Q: The target is glutaredoxin from Micrococcaceae: MSEHNASTGEPGKSEKPEEPWSTGLVLVTRPDCHLCAEARNVVVRVTDELGTSWSEVSISDHAELLERFAEEVPVLLIDGVQRDFWTIDEGRLRRLLA

The starting antibody Fv is: VH: QVQLQESGPGLVKPSETLSLTCTVSGFSISKGSWHWVRQAPGKGLEWLGVILGSGNTKYNTPFTSRLTISVDTSKNQFSLKLSSVTAADTAVYYCARSKGLILIHWGQGTLVTVSS VL: EIVLTQSPDFQSVTPKEKVTITCRASQSIGIYLHWYQQKPDQSPKLLIKHASTLQSGIPSRFSGSGSGTDFTLTINSLEAEDAATYYCQQSWTSQLTFGQGTKLEIK

The two are predicted to dock like this:
């Protein structure tokens, strides 16, 4: 990575939504995680049904997520707010996305 | 060394609220996963719920309407409130710390008797 | 809800004998099964995590095995201090459950 990464602030660009987890439905996971695998299944099932976009990010790729969530993964974020963790409740997720 | 200690009244009247506190030493409560487990006399262990240092909770399903777990990071404590108690809630109550949802540190337990 | 059924409920055994306790899960839980020992009037103590990983400080006469739905705790050459109630616990989901317990007494 080049030394000028610190200059990524372009004119007119908001600094708040730069992280992939700050907007939308995001599942935060780690490698080798059985709860993460089941949480992914729930998210896929609900989002396929409802037509909702989602993404996955790993704490292994983001030091700030590791610091916040190391003991809590998988974490379900909606617009950057933690709404569920560990075992994701499918009914609750449907209600949150409705 | 992580230590957990339960405290609170040992006698609670039916229909009232059971209230317990767990004081944690040797570890920051903000960085852990903190559980309540109970054991009725002569019976097995029953998981009640968990609170993360962040304040996020999960409760055992039958208790979702009566149970509140909270954390006070300034005192390094977490607490339990169980409303509308009956004799069936008489038990030894344990606080515990988990890692990976495995209960690795336990308090000594405190007996709470529900009796008029 | 994942139900864990232990067998036997109670066993009276002679010192130095081999003891086997089983835990059966109502669905597959992989290796996410843990064993605890509870001596009279004491808190539970973790013995084995993830089916077979012996905790530091636990005597090597304790061992665990199994995966999926069938799990076993074994005590080779029982000692008097092993008189206790033993519980299995699953962490396959965040709704933690325990087996009903197996009480061991020494003859």
């Amino acid at each position: 990575m080049s030394e000028h990464n610190a200059s990524t602030g372009e004119p007119g660009k908001s600094e708040k939504p730069e992280e992939p987890w700050s907007t939308g439905l995001v599942l935060v996971t780690r490698p080798d995680c059985h709860l993460c695998a089941e949480a992914r299944n729930v998210v896929v099932r609900v989002t396929d049904e409802l037509g909702t976009s989602w993404s996955e990010v790993s704490i292994s790729d983001h030091a700030e997520l590791l610091e916040r969530f190391a003991e809590e993964v998988p974490v379900l974020l909606i617009d950057g707010v933690q709404r569920d963790f560990w075992t994701i409740d499918e009914g609750r997720l449907r209600r949150l996305l409705a | 060394q992580v230590q957990l200690q339960e405290s609170g009244p040992g006698l609670v009247k039916p229909s009232e609220t059971l209230s317990l506190t767990c004081t944690v030493s040797g570890f920051s409560i903000s960085k852990g996963s903190w559980h309540w487990v109970r054991q009725a006399p002569g019976k097995g262990l029953e998981w009640l719920g968990v609170i993360l240092g962040s304040g996020n909770t999960k409760y055992n399903t039958p208790f979702t309407s009566r149970l509140t777990i909270s954390v006070d990071t300034s005192k390094n404590q977490f607490s339990l409130k169980l409303s509308s108690v009956t004799a069936a809630d008489t038990a030894v109550y344990y606080c515990a710390r988990s890692k990976g949802l495995i209960l690795i540190h336990w308090g000594q337990g405190t007996l709470v008797t529900v009796s008029s | 809800e994942i139900v864990l059924t232990q067998s036997p409920d109670f066993q009276s055994v002679t010192p130095k004998e081999k003891v086997t306790i089983t835990c059966r899960a109502s669905q597959s839980i992989g290796i996410y099964l843990h064993w605890y020992q509870q001596k009279p009037d004491q808190s539970p103590k973790l013995l084995i995590k993830h089916a077979s990983t012996l905790q530091s400080g636990i005597p090597s006469r304790f061992s665990g095995s199994g995966s999926g739905t069938d799990f076993t705790l074994t005590i080779n050459s029982l000692e008097a201090e092993d008189a206790a109630t033993y519980y299995c616990q699953q962490s396959w989901t965040s709704q933690l459950t325990f087996g009903q317990g197996t009480k061991l007494e020494i003859k």

A: All structures and binding outcomes here are computed predictions, and none has been measured.

Q: With H: and L: marking the antibody's heavy and light chains, target residues unprefixed, and each chain numbered sequentially, what does H:L101->K do?

A: It is predicted to bind more weakly than the start. In CDR-H3, either side chain rests against W86, but with lysine, H:S33 and H:L52 lose touch with that tryptophan, and the L:S91 backbone loses its hydrogen bond to H34. A charge probably suits this aromatic surface less than leucine does.

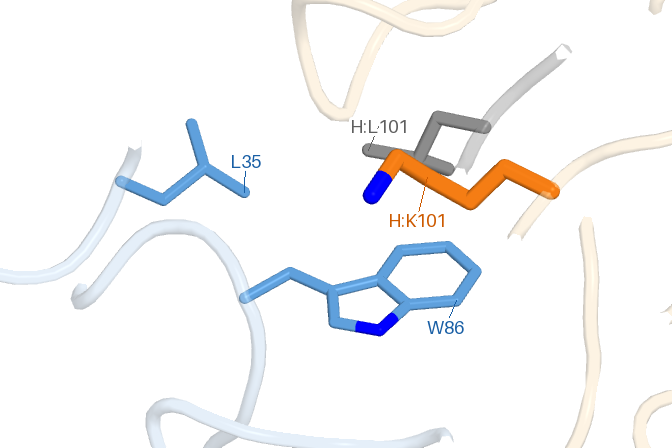
H:L101->K is shown with the old side chain gray, the new one orange, and target residues L35 and W86 blue. Throughout, dashed lines are the polar contacts of just the one model drawn; the text follows the consensus of the predictions, so the two can differ.

Q: What about H:N56->L, in CDR-H2?

A: This variant is predicted to bind more tightly and becomes the running best. Asparagine lies against F85 alone, whereas leucine also reaches Q82 and R83 on the same strand. Elsewhere, H:V50 meets F85 and H:K99 meets E71, while H:L52 leaves W86 and L:S94 loses its backbone hydrogen bond to T87. Broader nonpolar coverage of the strand likely explains the gain.

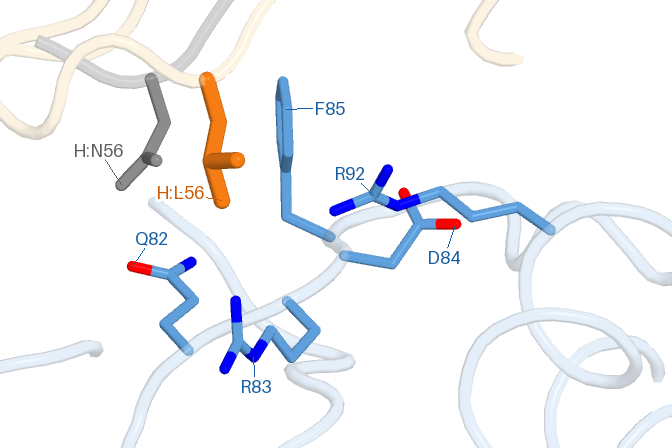
H:N56->L is shown with target residues Q82, R83, D84 and F85.

Q: How does H:K99->R fare on that background?

A: Predicted binding is about the same, so lysine stays. Both side chains touch E71 from CDR-H3, and arginine adds a salt bridge to it. H:K31 also pairs with E67, and H:H35 contacts W86. The new charge pairs may barely repay the cost of shedding water.

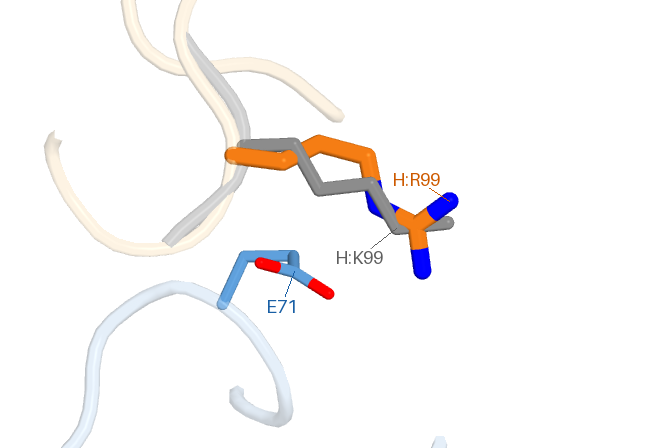
H:K99->R is shown beside target residue E71.

Q: And H:L101->K, now that H:L56 is present?

A: Again the prediction is weaker binding. Lysine keeps leucine's contact with W86, but H:S33 parts from that ring and the L:S91 hydrogen bond to H34 disappears, as before. H:K58 also ends up near the like charge of R92. The repeated losses suggest that this spot prefers a nonpolar side chain.

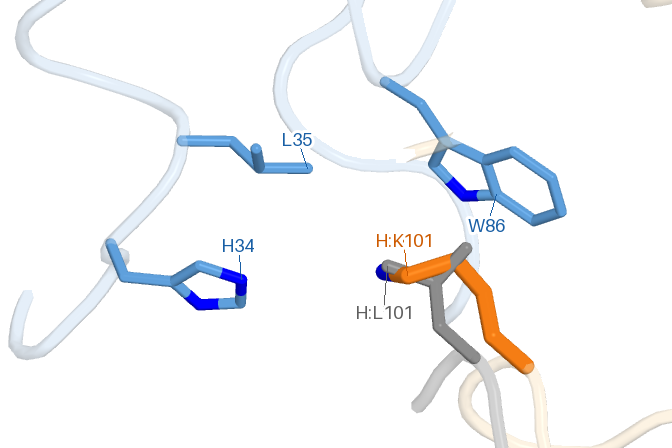
H:L101->K is shown with target residues H34, L35 and W86.

Q: What happens with H:L52->V in CDR-H2?

A: Modelled binding hardly changes, and leucine is retained. The shorter valine still reaches E72 and F85, which may be enough here. New contacts of H:K31 with E67, H:H35 with W86 and H:S54 with Q82 bring no net benefit.

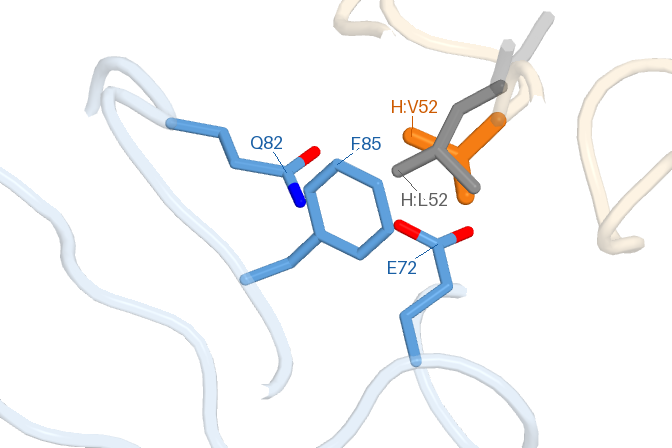
H:L52->V is shown with target residues E72, Q82 and F85.

Q: And H:S54->N, in the same loop?

A: Tighter binding is predicted, so this substitution joins H:L56 in the running best. Serine only grazes Q82, while asparagine forms a hydrogen bond with it. The longer amide side chain plausibly spans the gap more comfortably, although serine manages such a bond in some other variants.

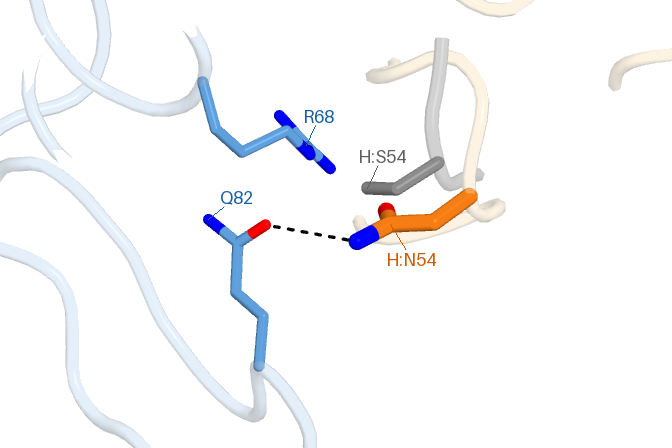
H:S54->N is shown with target residues R68 and Q82.

Q: What does H:L56->H give?

A: The variant is expected to bind more weakly than the running best. Histidine holds on to Q82 and F85 but not R83, while H:V50 comes away from F85 and H:K58 no longer nestles against T87. Gains elsewhere, including a hydrogen bond from H:N54 to E72, do not compensate. A flat, more polar ring seems to fit the strand less well than leucine.

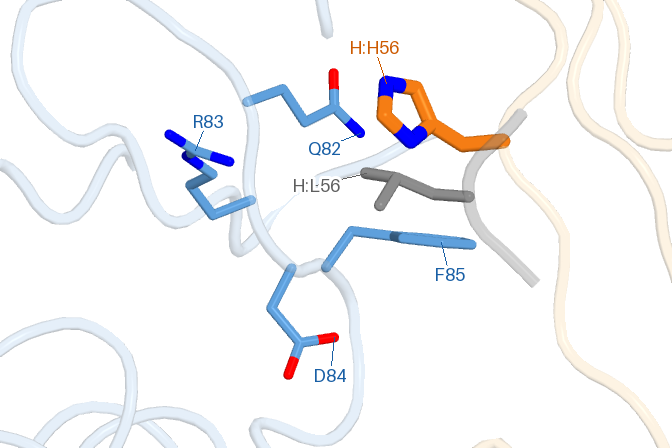
H:L56->H is shown with target residues Q82, R83, D84 and F85.

Q: How does H:L52->V behave with H:N54 in place?

A: This time it is predicted to bind more weakly. Valine still touches E72 and F85, H:K31 gains a salt bridge to E67, and H:K58 loses its packing against T87. These small shifts do not clearly explain the result, but a substitution that is neutral in one background need not be neutral in another.

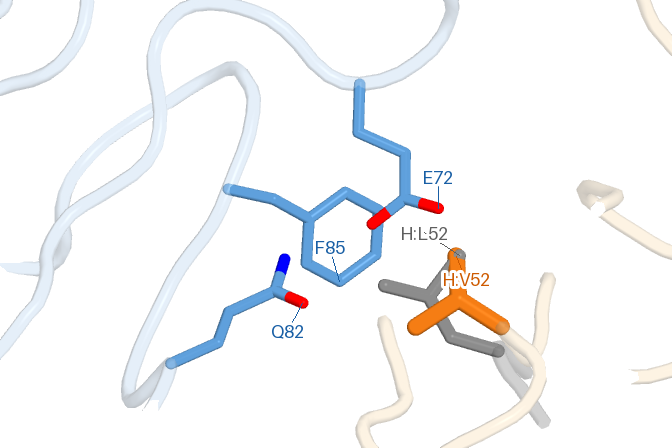
H:L52->V appears alongside target residues E72, Q82 and F85.

Q: What about H:K58->R, also in CDR-H2?

A: Binding comes out weaker in the prediction. Like lysine, arginine forms a salt bridge with D84 and hydrogen bonds to the backbone of F85 and T87. However, it gives up contact with W86 and brings its positive charge close to R92, so repulsion and poorer fit may both contribute.

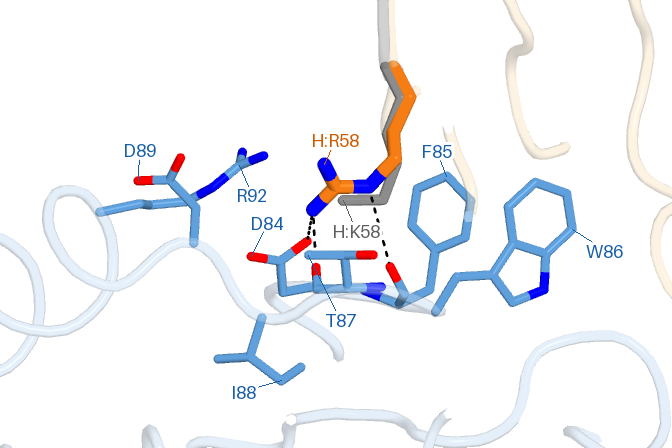
H:K58->R is shown with target residues D84, F85, W86, T87 and R92.

Q: And H:K58->Q?

A: It is predicted to bind about as tightly as the running best, which keeps lysine. Glutamine forfeits the D84 salt bridge and the packing against W86 and T87, yet still lies against F85 and hydrogen bonds to the backbone of F85 and T87. Those backbone bonds appear to matter more than the charge.

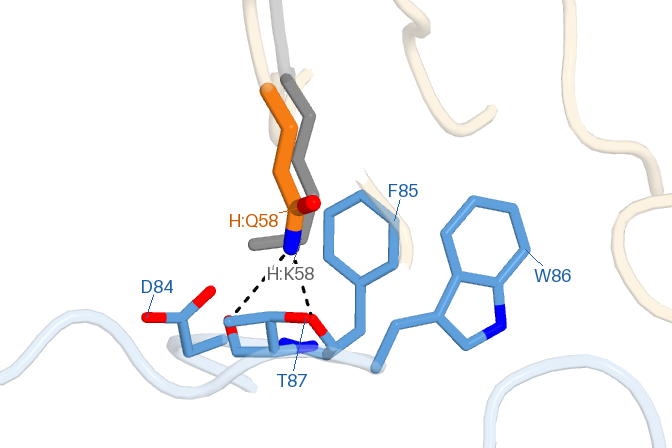
H:K58->Q is shown with target residues D84, F85, W86 and T87.

Q: What follows from H:L56->N, which restores the starting residue?

A: This variant is predicted to bind far more weakly. Asparagine touches F85 and hydrogen bonds to Q82, but leucine's packing along Q82 and R83 is gone. H:N54 loses its own bond to Q82, H:V50 leaves F85, and H:S33 leaves W86, although H:L52 regains that ring. The neighboring asparagines may compete for Q82, compounding the loss of nonpolar coverage.

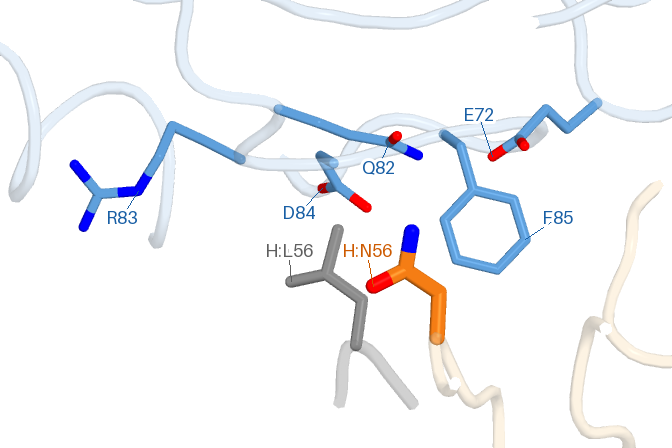
H:L56->N is shown with target residues E72, Q82, R83 and F85.

Q: What does H:K99->R do in the current running best?

A: Once more, predicted binding is essentially unchanged, and lysine remains. Arginine adds a salt bridge to the existing contact with E71, but in neither background does that amount to an advantage.

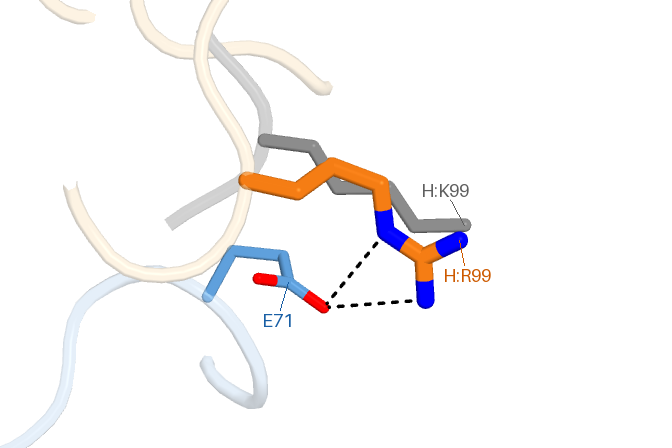
H:K99->R appears next to target residue E71.

Q: Back in CDR-H2, how does H:K58->V fare?

A: Far weaker binding is predicted, and the antibody adopts a different pose. Valine makes no stable contact with the target, losing lysine's salt bridge to D84, its packing, and its hydrogen bonds to the backbone of F85 and T87. A short side chain with no hydrogen bond donor presumably cannot anchor the loop here.

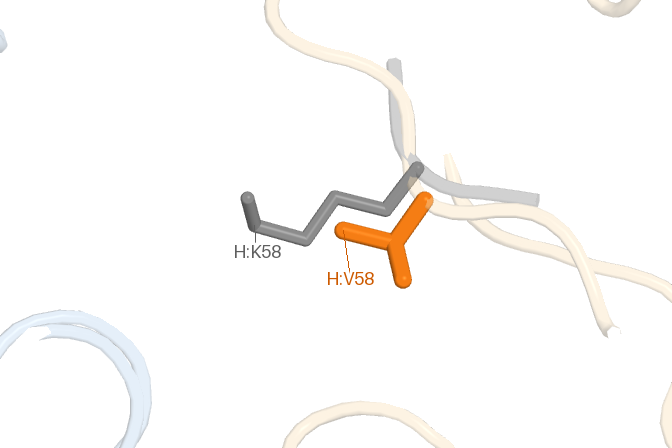
H:K58->V is shown with the old binder laid onto the new pose and no target residue near enough to draw.

Q: What about H:G100->T, in CDR-H3?

A: Computed binding stays level with the running best, so glycine is kept. In the variant, glycine's backbone hydrogen bond to E71 gives way to threonine resting against the same residue, apparently an even trade.

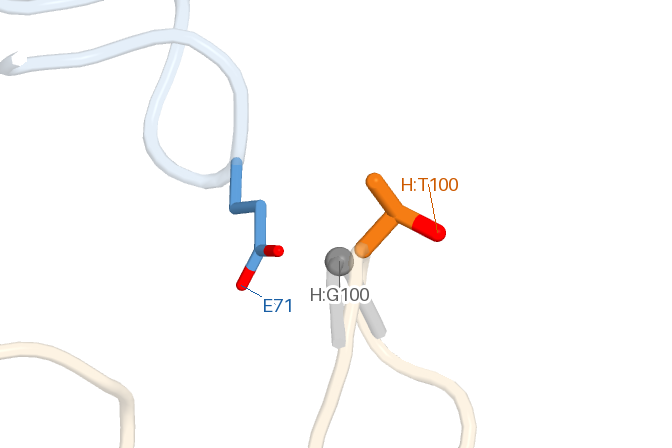
H:G100->T is shown beside target residue E71.

Q: And H:S33->I, in CDR-H1?

A: It is predicted to bind more tightly and is carried forward. Serine contacts only W86, whereas isoleucine also reaches E71 and E72. Its larger, branched side chain probably fills space between the tryptophan and the nonpolar stems of these loop glutamates.

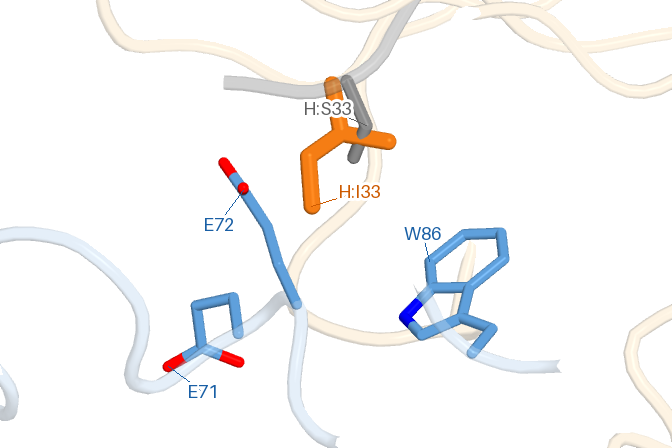
H:S33->I is shown with target residues E71, E72 and W86.

Q: Which design is best overall?

A: The one combining H:S33->I, H:S54->N and H:N56->L, which is predicted to bind far more tightly than the start, with a confidently modelled interface: VH: QVQLQESGPGLVKPSETLSLTCTVSGFSISKGIWHWVRQAPGKGLEWLGVILGNGLTKYNTPFTSRLTISVDTSKNQFSLKLSSVTAADTAVYYCARSKGLILIHWGQGTLVTVSS VL: EIVLTQSPDFQSVTPKEKVTITCRASQSIGIYLHWYQQKPDQSPKLLIKHASTLQSGIPSRFSGSGSGTDFTLTINSLEAEDAATYYCQQSWTSQLTFGQGTKLEIK

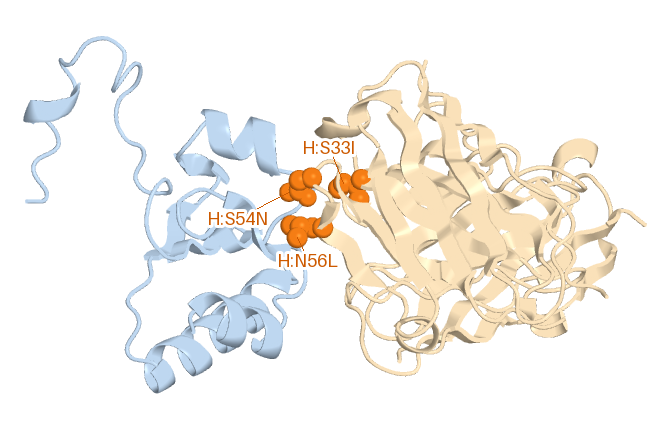
The whole final complex is shown with the target pale blue, the binder pale orange, and side chains that differ from the start as orange spheres.

Q: What does this target want from a binder?

A: The predictions favor nonpolar side chains around F85 and W86: isoleucine at H:33 and leucine at H:52, H:56 and H:101, alongside H:V50. Polar anchors complete the patch, with H:N54 bonding to Q82 and lysine or glutamine at H:58 reaching the backbone of F85 and T87. The unchanged light chain meets H34 through L:Y32, L:S91 and L:W92, and W86 and T87 through L:S94.

The predictions disfavor lysine at H:101, histidine or asparagine at H:56, arginine and especially valine at H:58, and valine at H:52 once H:N54 is present. An added salt bridge to E71 brings no predicted gain.